User: What chemical problem does this site pose for an antibody Fv? The target is a PqqD family protein from an Acidobacteriota bacterium, possibly just one domain of it.

Target sequence: MKRKRNFLAMTPLRARDWNVGEDGRVRVLVPRYGSHRFGRWLAARVDRGPIRVRLDQTGSLVWKACDGTRNVAQIAEQVAPDLQAGSDEIHDRMSTYFRELEVSRFIRWQ

Starting Fv: VH: EVQLVESGGGLVQPGGSLRLSCATSGFTFGDYYMSWVRQAPGKGLVWIGEVSIKSDSPNYTPSLKDQFTISRDNAKNTLYLQMNSLRAEDTAVYYCTRITHNQSIFGSRGGDYWGQGTLVTVSS VL: DIQMTQSPSSLSASVGDRVTITCRASQDIILFSNWYQQKPGKAPKLLIYYGFALESGVPSRFSGSGSGTDFTFTISSLQPEDIATYYCQQNFGGPWTFGQGTKLEIK

Modelled complex:
């Protein structure tokens, strides 16, 4: 999908609550019934918490870096040492990661 | 080369028990969630459950959780399915599958490699 | 449990045709739908994950789309080797569930 501006210069911001599990990986919290007033009321009544969507180890590092202060290029540089991968591989992985985060609406662009 | 090989299938009487094994090679077994899926003859696929990398968080289809136990031995690169109180409706080909965690940010994309399956027949 | 309702149950098409299979989830699963191909006597093969992404080594004639509750699997130009049963599967919430399958035949 083409964008109007340079993807690497875009700044992502997490758009969902999240926590970290015992394995060190992020869980993104997704409301089961939506975040609308009725959905929150229903979730409380059926005694089920939000759906926890687990990220992989590298994805967890990327997610934590999506705090609205770093663009995609900066995030890629930050996580590159943990991946021990060449710059072409890092950019391909970042492209995949951010496409998935965008389609899932887990992030928004600043 | 990634390989998954199921074994332990066969004919068993109703009420019996059976333990299936899935021997793996060609990847770092301890880095992957693993799953069992079954398919009754001529029918669709039914997820049985999955096990985390440490075997400390098994997750099952609710109707099967009292009957089946998934475990793993990371030292032997082997996944197991213990099946108890078997009934005719449990007759199926049982597949083990590896849950991918590579290029996707979600890690768990689905079963990227599957074994050949082992047939379990529950019959008098 | 989240139900996956797959349509059609069977389909005949000619080589070169565009083939479309749909899957509807009983609740919003965002993008967490996978598509599998199963040839007779063989184990399933993952083709599409997270609604749209191609698994490594899968030909580009296969594609997936959709989000929320409605998901579509497409073969842009049917080939003889595509004879199989196709399954959708949700991995949004446990238990993971499969559609009932679509048997694809070539005419």
């Amino acid at each position: 999908m083409k964008r109007k501006r340079n993807f690497l210069a875009m700044t992502p911001l997490r758009a969902r609550d999240w926590n970290v599990g015992e394995d060190g990986r992020v869980r993104v919290l997704v409301p089961r019934y939506g975040s609308h007033r009725f959905g929150r009321w229903l979730a409380a009544r059926v005694d089920r918490g939000p759906i926890r969507v687990r990220l992989d180890q590298t994805g967890s590092l990327v997610w934590k870096a999506c705090d609205g202060t770093r663009n995609v290029a900066q995030i890629a540089e930050q996580v590159a040492p943990d991946l021990q991968a060449g710059s072409d591989e890092i950019h391909d992985r970042m492209s995949t990661y951010f496409r998935e985060l965008e389609v899932s609406r887990f992030i928004r662009w600043q | 080369e990634v390989q998954l090989v199921e074994s332990g299938g066969g004919l068993v009487q109703p009420g019996g028990s059976l333990r299936l094994s899935c021997a793996t090679s060609g990847f770092t077994f301890g880095d992957y969630y693993m799953s069992w899926v079954r398919q009754a003859p001529g029918k669709g696929l039914v997820w049985i459950g999955e096990v985390s990398i440490k075997s400390d968080s098994p997750n099952y289809t609710p109707s099967l959780k009292d009957q089946f136990t998934i475990s793993r031995d990371n030292a032997k690169n082997t996944l197991y399915l213990q099946m108890n109180s078997l009934r005719a409706e449990d007759t199926a080909v049982y597949y083990c599958t590896r849950i991918t965690h590579n290029q996707s940010i979600f890690g768990s994309r689905g079963g990227d490699y599957w074994g050949q399956g082992t047939l379990v027949t529950v019959s008098s | 449990d989240i139900q996956m309702t797959q349509s059609p149950s069977s389909l005949s098409a000619s080589v070169g045709d565009r083939v479309t299979i749909t899957c509807r989830a009983s609740q919003d699963i965002i993008l967490f739908s996978n598509w599998y191909q199963q040839k007779p006597g063989k184990a399933p093969k993952l083709l599409i994950y997270y609604g749209f992404a191609l698994e490594s080594g899968v030909p580009s004639r296969f594609s997936g789309s959709g989000s929320g509750t409605d998901f579509t699997f497409t073969i842009s130009s049917l080939q003889p080797e595509d004879i199989a049963t196709y399954y959708c599967q949700q991995n949004f919430g446990g238990p993971w569930t499969f559609g009932q399958g679509t048997k694809l035949e070539i005419k």

Expert: The site mixes hydrophobic side chains, including Val53, Leu55 and Phe106, with charged ones, including Arg54, Asp56 and Glu100. A binder has to cover the former without stranding the latter away from water or polar partners. All structures and binding effects here are computed, not measured.

H: and L: mark the antibody's heavy and light chains, and unprefixed residues belong to the target. Numbering runs sequentially along each chain. Each candidate is built on the running best and compared with it.

User: H:Gly107, in CDR-H3, only grazes Asp56. What does H:G107W do?

Expert: Computed binding goes down sharply, and no reliable pose emerges. The loop may lack room for an indole, or may need glycine's backbone freedom.

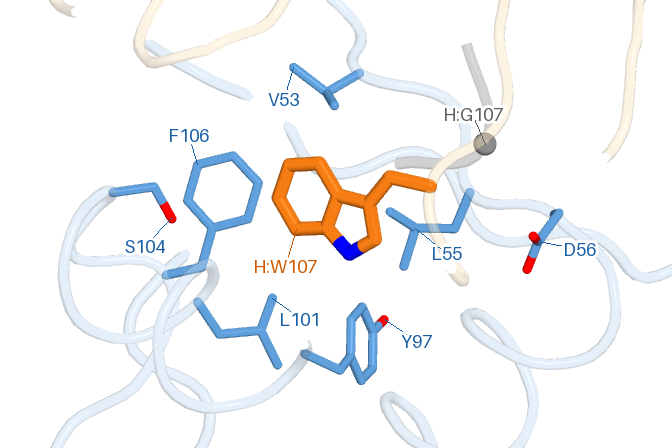
H:G107W near Val53, Leu55 and Asp56, with the old side chain gray, the new one orange and target residues blue. Here and below, any dashes link polar atoms that lie close in one sampled model; the text goes by what most predictions agree on, which may be fewer bonds.

User: H:Ile105 packs against Gly59, Tyr97, Glu100 and Leu101, and its backbone hydrogen-bonds to Asp56 and Glu100. What about H:I105G?

Expert: It is predicted to be harmless but no real gain, so the starting design remains the running best. Glycine keeps the backbone bond to Asp56. H:Ser104 trades its Glu100 bond for one to Asp56, and H:Phe106 reaches Leu101, perhaps offsetting the lost packing.

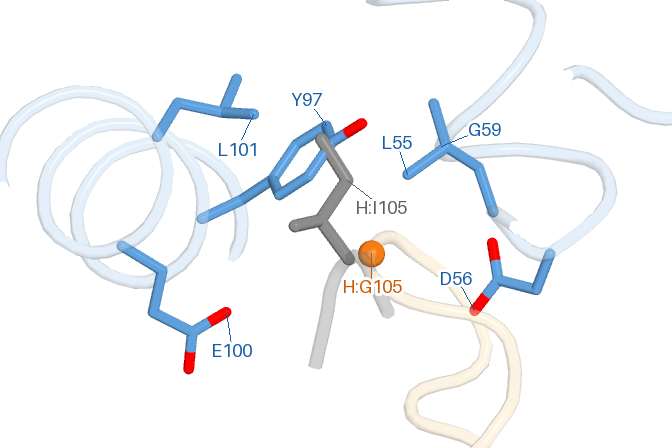
H:I105G among Asp56, Gly59, Tyr97 and Leu101.

User: And H:I105M, replacing that packed isoleucine with an unbranched chain?

Expert: This substitution is predicted to be harmful, and the pose is uncertain. Since glycine is tolerated, the likely trouble is accommodating methionine rather than losing isoleucine.

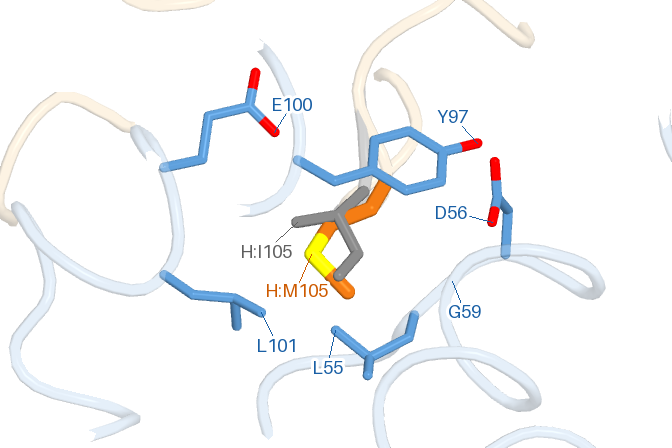
H:I105M beside Gly59, Tyr97 and Leu101.

User: Next door, H:Ser104 hydrogen-bonds to Glu100. How does H:S104D fare?

Expert: It is predicted to be very harmful, with no dependable pose. Aspartate would put a negative charge beside Glu100, so repulsion is plausible.

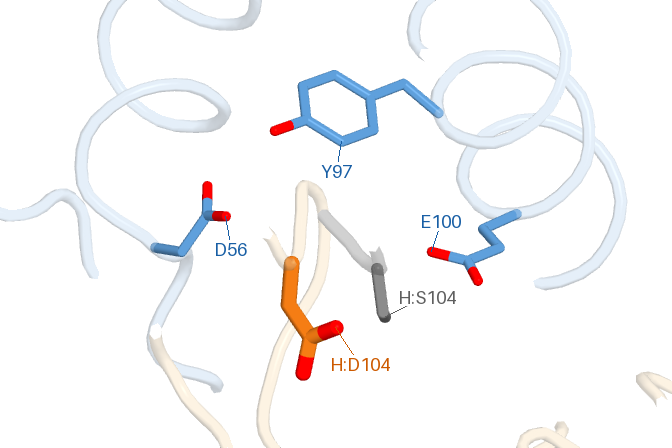
H:S104D laid onto the earlier pose, near Asp56, Tyr97 and Glu100.

User: In CDR-L1, L:Ile30 rests on Val30 and Ser104. What happens with L:I30M?

Expert: Computed binding goes down, and the model cannot place the antibody confidently. A compact, branched side chain may fit here better than a flexible one.

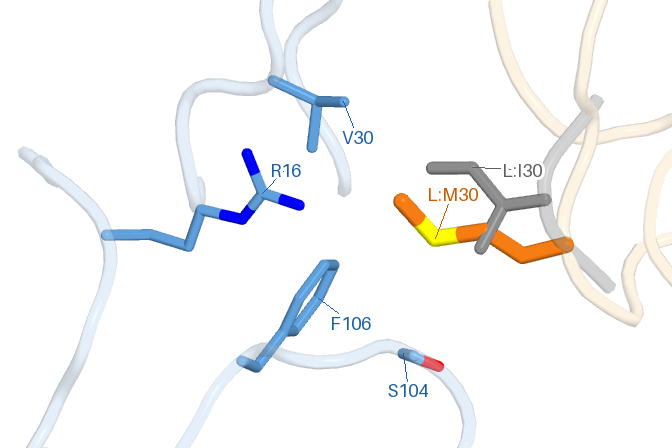
L:I30M near Val30, Ser104 and Phe106.

User: H:Tyr33, in CDR-H1, both packs on Arg54 and hydrogen-bonds to it. What of H:Y33G?

Expert: The candidate is predicted to be harmful and has no settled pose. Glycine offers neither ring nor hydroxyl, presumably leaving Arg54 less supported.

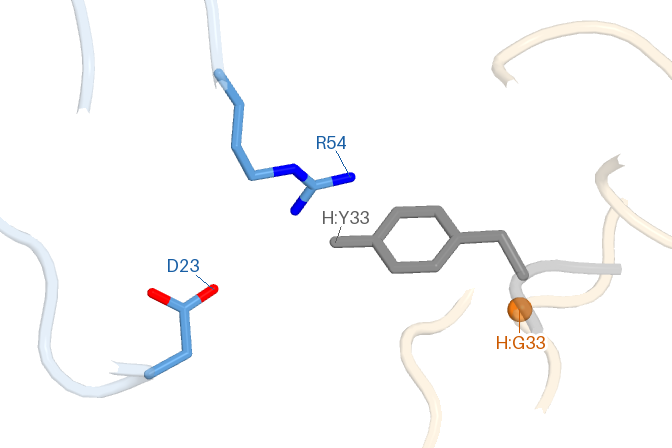
H:Y33G beside Asp23 and Arg54.

User: L:Phe32 lies against Val53. What does adding a hydroxyl with L:F32Y do?

Expert: Computed binding goes down steeply, leaving the pose in doubt. The hydroxyl may crowd this hydrophobic contact or be buried without a partner.

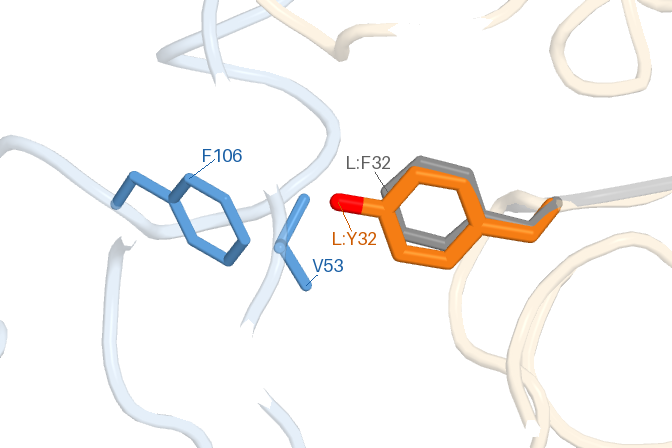
L:F32Y laid onto the earlier pose, near Val53 and Phe106.

User: And L:F32L, at the same contact with Val53?

Expert: That is predicted to be harmful, though less so than tyrosine, again without a trustworthy pose. Together they suggest a need for a flat, wholly nonpolar ring.

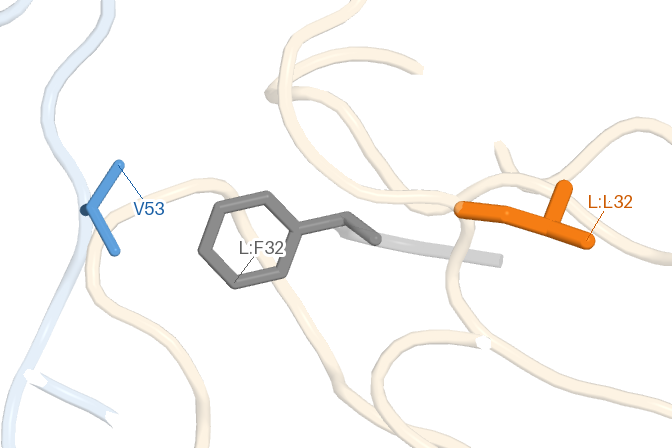
L:F32L laid onto the earlier pose, beside Val53.

User: Back at the serine bonded to Glu100, what does H:S104Y give?

Expert: Computed binding goes down a long way, and no clear pose forms. Tyrosine retains a hydroxyl but holds it much farther out, and its ring may not fit beside the target's helix.

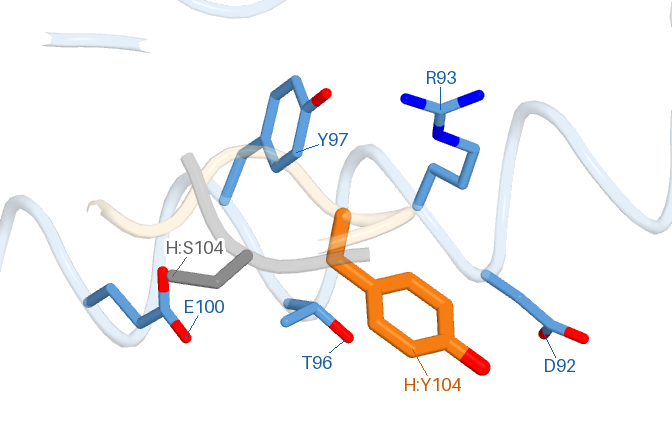
H:S104Y laid onto the earlier pose, near Thr96, Tyr97 and Glu100.

User: H:I105L swaps the isoleucine against Tyr97 and Leu101 for its isomer. What follows?

Expert: It is predicted to be very harmful, and its placement is unresolved. Size and hydrophobicity scarcely change, which points to the position of the branch.

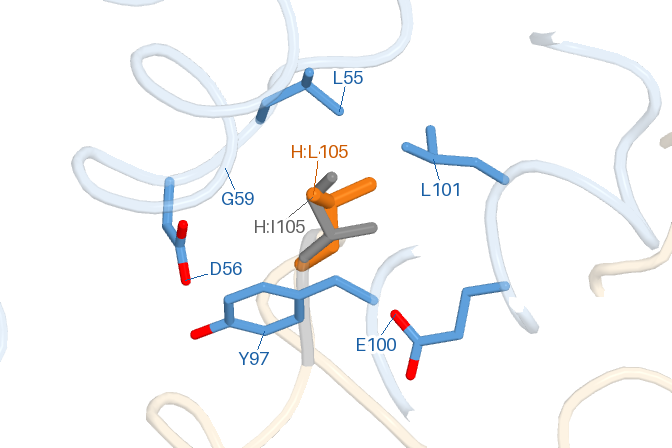
H:I105L among Gly59, Tyr97 and Leu101.

User: What about a ring in that same spot by Tyr97, H:I105F?

Expert: Computed binding goes down, with no secure pose. This spot apparently accepts isoleucine or no side chain, while the other hydrophobic shapes may disturb the loop's backbone bond to Asp56.

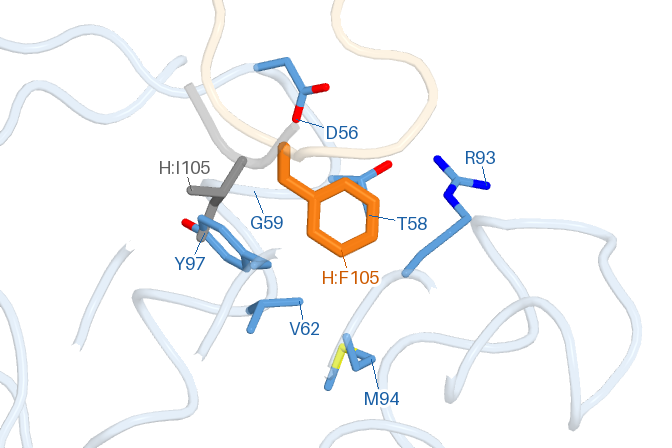
H:I105F near Gly59, Val62 and Tyr97.

User: H:Y33W enlarges the ring that packs on and bonds to Arg54. How does it do?

Expert: The prediction is that it is harmful, and the pose is unreliable. Tryptophan is aromatic but bulkier and lacks the hydroxyl, so tyrosine's particular geometry probably matters.

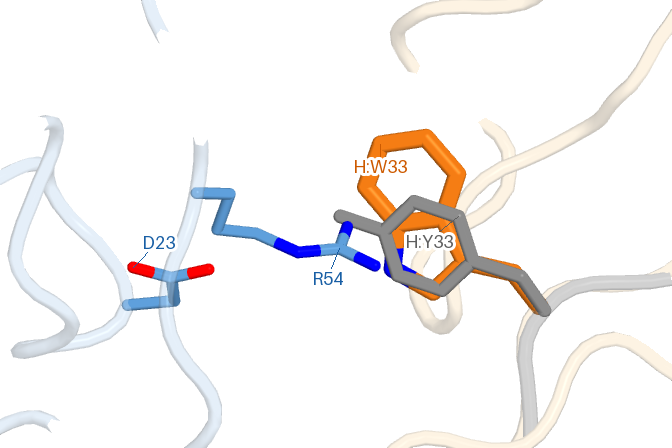
H:Y33W laid onto the earlier pose, by Asp23 and Arg54.

User: H:Phe106 contacts Val53, Leu55, Glu100 and the target's own Phe106. What does H:F106N do?

Expert: Computed binding goes down, and no convincing pose appears. A small polar amide is probably poor cover for this largely hydrophobic patch.

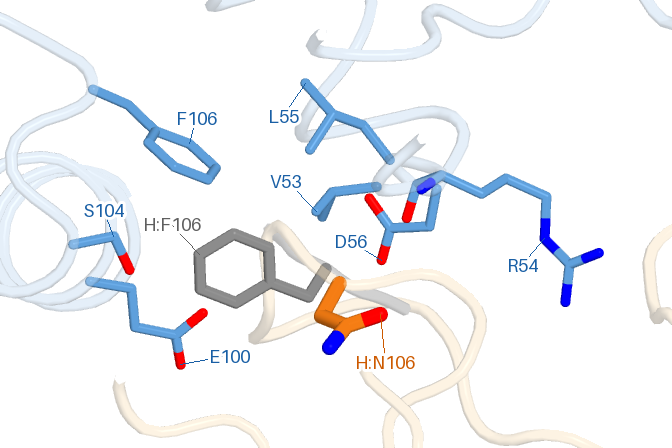
H:F106N among Val53, Leu55, Glu100 and Phe106.

User: L:Leu31 sits against Val103 and Ser104. What about its isomer, L:L31I?

Expert: This is predicted to be helpful and becomes the running best. Isoleucine packs on Val103 but loses Ser104 in this model, so the contacts do not explain the gain. Branching nearer the backbone might steady CDR-L1.

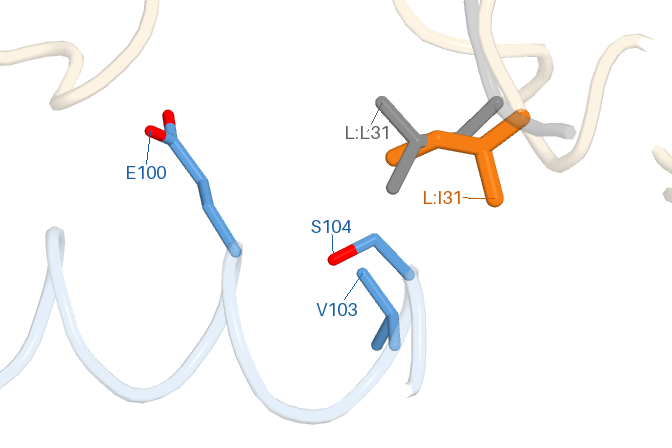
L:L31I beside Glu100, Val103 and Ser104.

User: With L:L31I carried forward, what does H:S104N do to the serine's bond with Glu100?

Expert: The substitution is predicted to be harmful. Asparagine keeps that bond and packs on Glu100, while H:Tyr33 gains contact with Asp23, H:Gln103 with Tyr97 and H:Phe106 with Ser104. However, L:Ile30 loses Val30 and L:Ile31 loses Val103. All three replacements here are larger than serine, so extra bulk may be displacing the antibody.

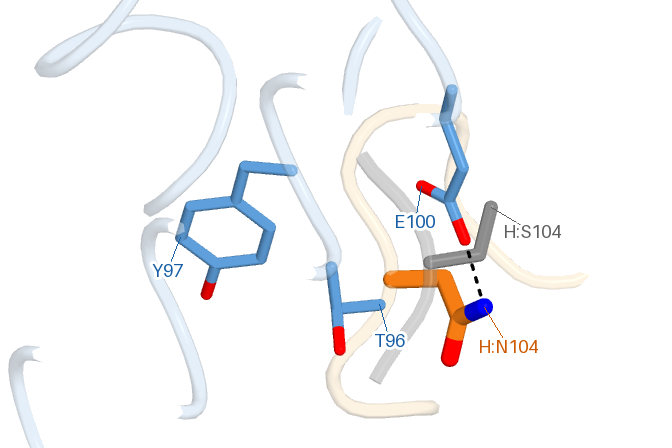
H:S104N near Thr96, Tyr97 and Glu100.

User: H:Ile99, in CDR-H3, has no steady contact with the target. What happens with H:I99D?

Expert: Computed binding goes up greatly, making this the running best. Aspartate forms a salt bridge with Arg54. H:Gly107 also gains a backbone hydrogen bond to Arg54, and H:His101 now packs on and bonds to Asp56. Pairing the arginine's charge probably helps seat the whole loop.

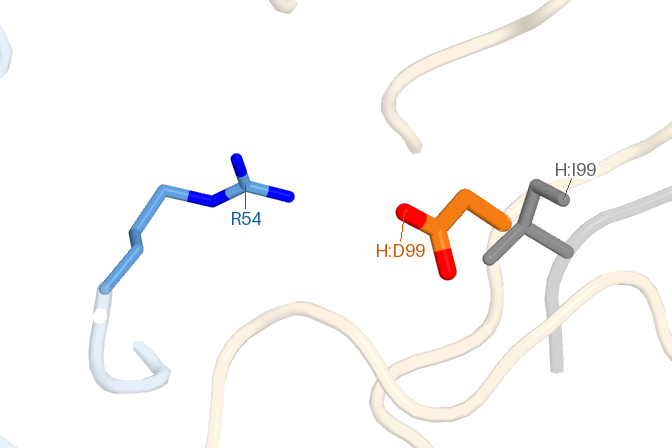
H:I99D beside Arg54.

User: With L:L31I and H:I99D both present, H:Tyr33 packs on Arg54 and hydrogen-bonds to Asp23. How does H:Y33W fare in this setting?

Expert: It is predicted to be very harmful, a larger setback than before, and the pose is doubtful. The indole would give up the hydroxyl's bond to Asp23 and might crowd the salt bridge at Arg54.

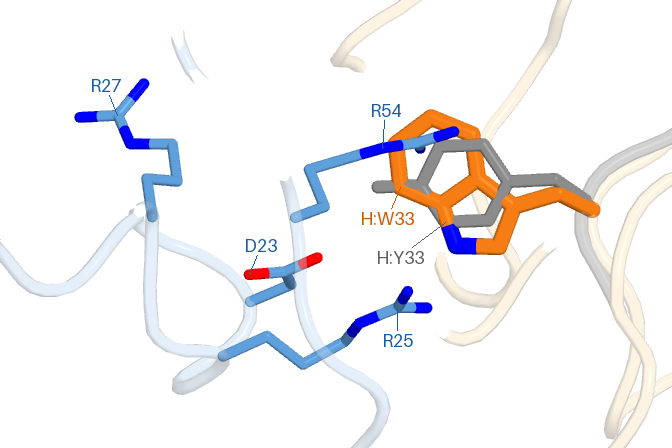
H:Y33W near Asp23, Arg25, Arg27 and Arg54.

User: Which design is best overall?

Expert: The one carrying L:L31I and H:I99D. Its computed binding goes up greatly from the start, and its modelled interface is confident.

Final Fv: VH: EVQLVESGGGLVQPGGSLRLSCATSGFTFGDYYMSWVRQAPGKGLVWIGEVSIKSDSPNYTPSLKDQFTISRDNAKNTLYLQMNSLRAEDTAVYYCTRDTHNQSIFGSRGGDYWGQGTLVTVSS VL: DIQMTQSPSSLSASVGDRVTITCRASQDIIIFSNWYQQKPGKAPKLLIYYGFALESGVPSRFSGSGSGTDFTFTISSLQPEDIATYYCQQNFGGPWTFGQGTKLEIK

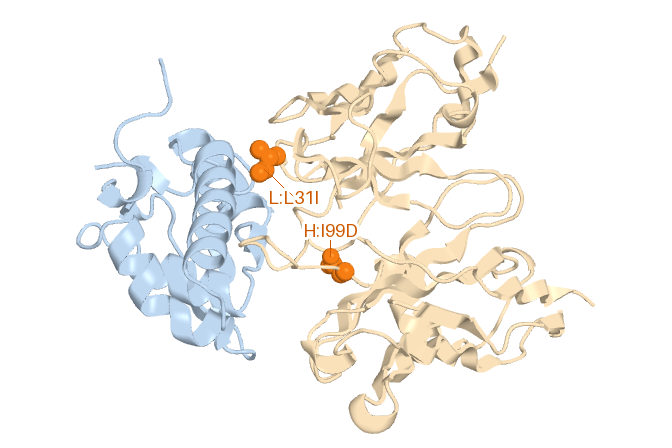
The final complex, with the target pale blue, the binder pale orange and the side chains that differ from the start as orange spheres.

User: What does this target want from a binder?

Expert: The predictions favor surrounding Arg54 with a carboxylate at H:99, a tyrosine at H:33 and the backbone of H:Gly107. Asp56 takes hydrogen bonds from H:His101 and the backbone of H:105, while Glu100 suits a small, neutral serine at H:104.

For the hydrophobic surface, they favor phenylalanine at H:106 and L:32, over Val53 and Phe106, and isoleucine at L:30 and L:31, against Val30 and Val103 respectively. L:Phe92 and L:Tyr50 add packing, though neither is varied here. H:105 accepts isoleucine or glycine.

The predictions argue against extra bulk at H:33, H:104 and H:107, negative charge beside Glu100, and polar groups at H:106 or L:32. They also disfavor stripping the ring from H:33 or treating hydrophobic side chains as interchangeable, especially at H:105.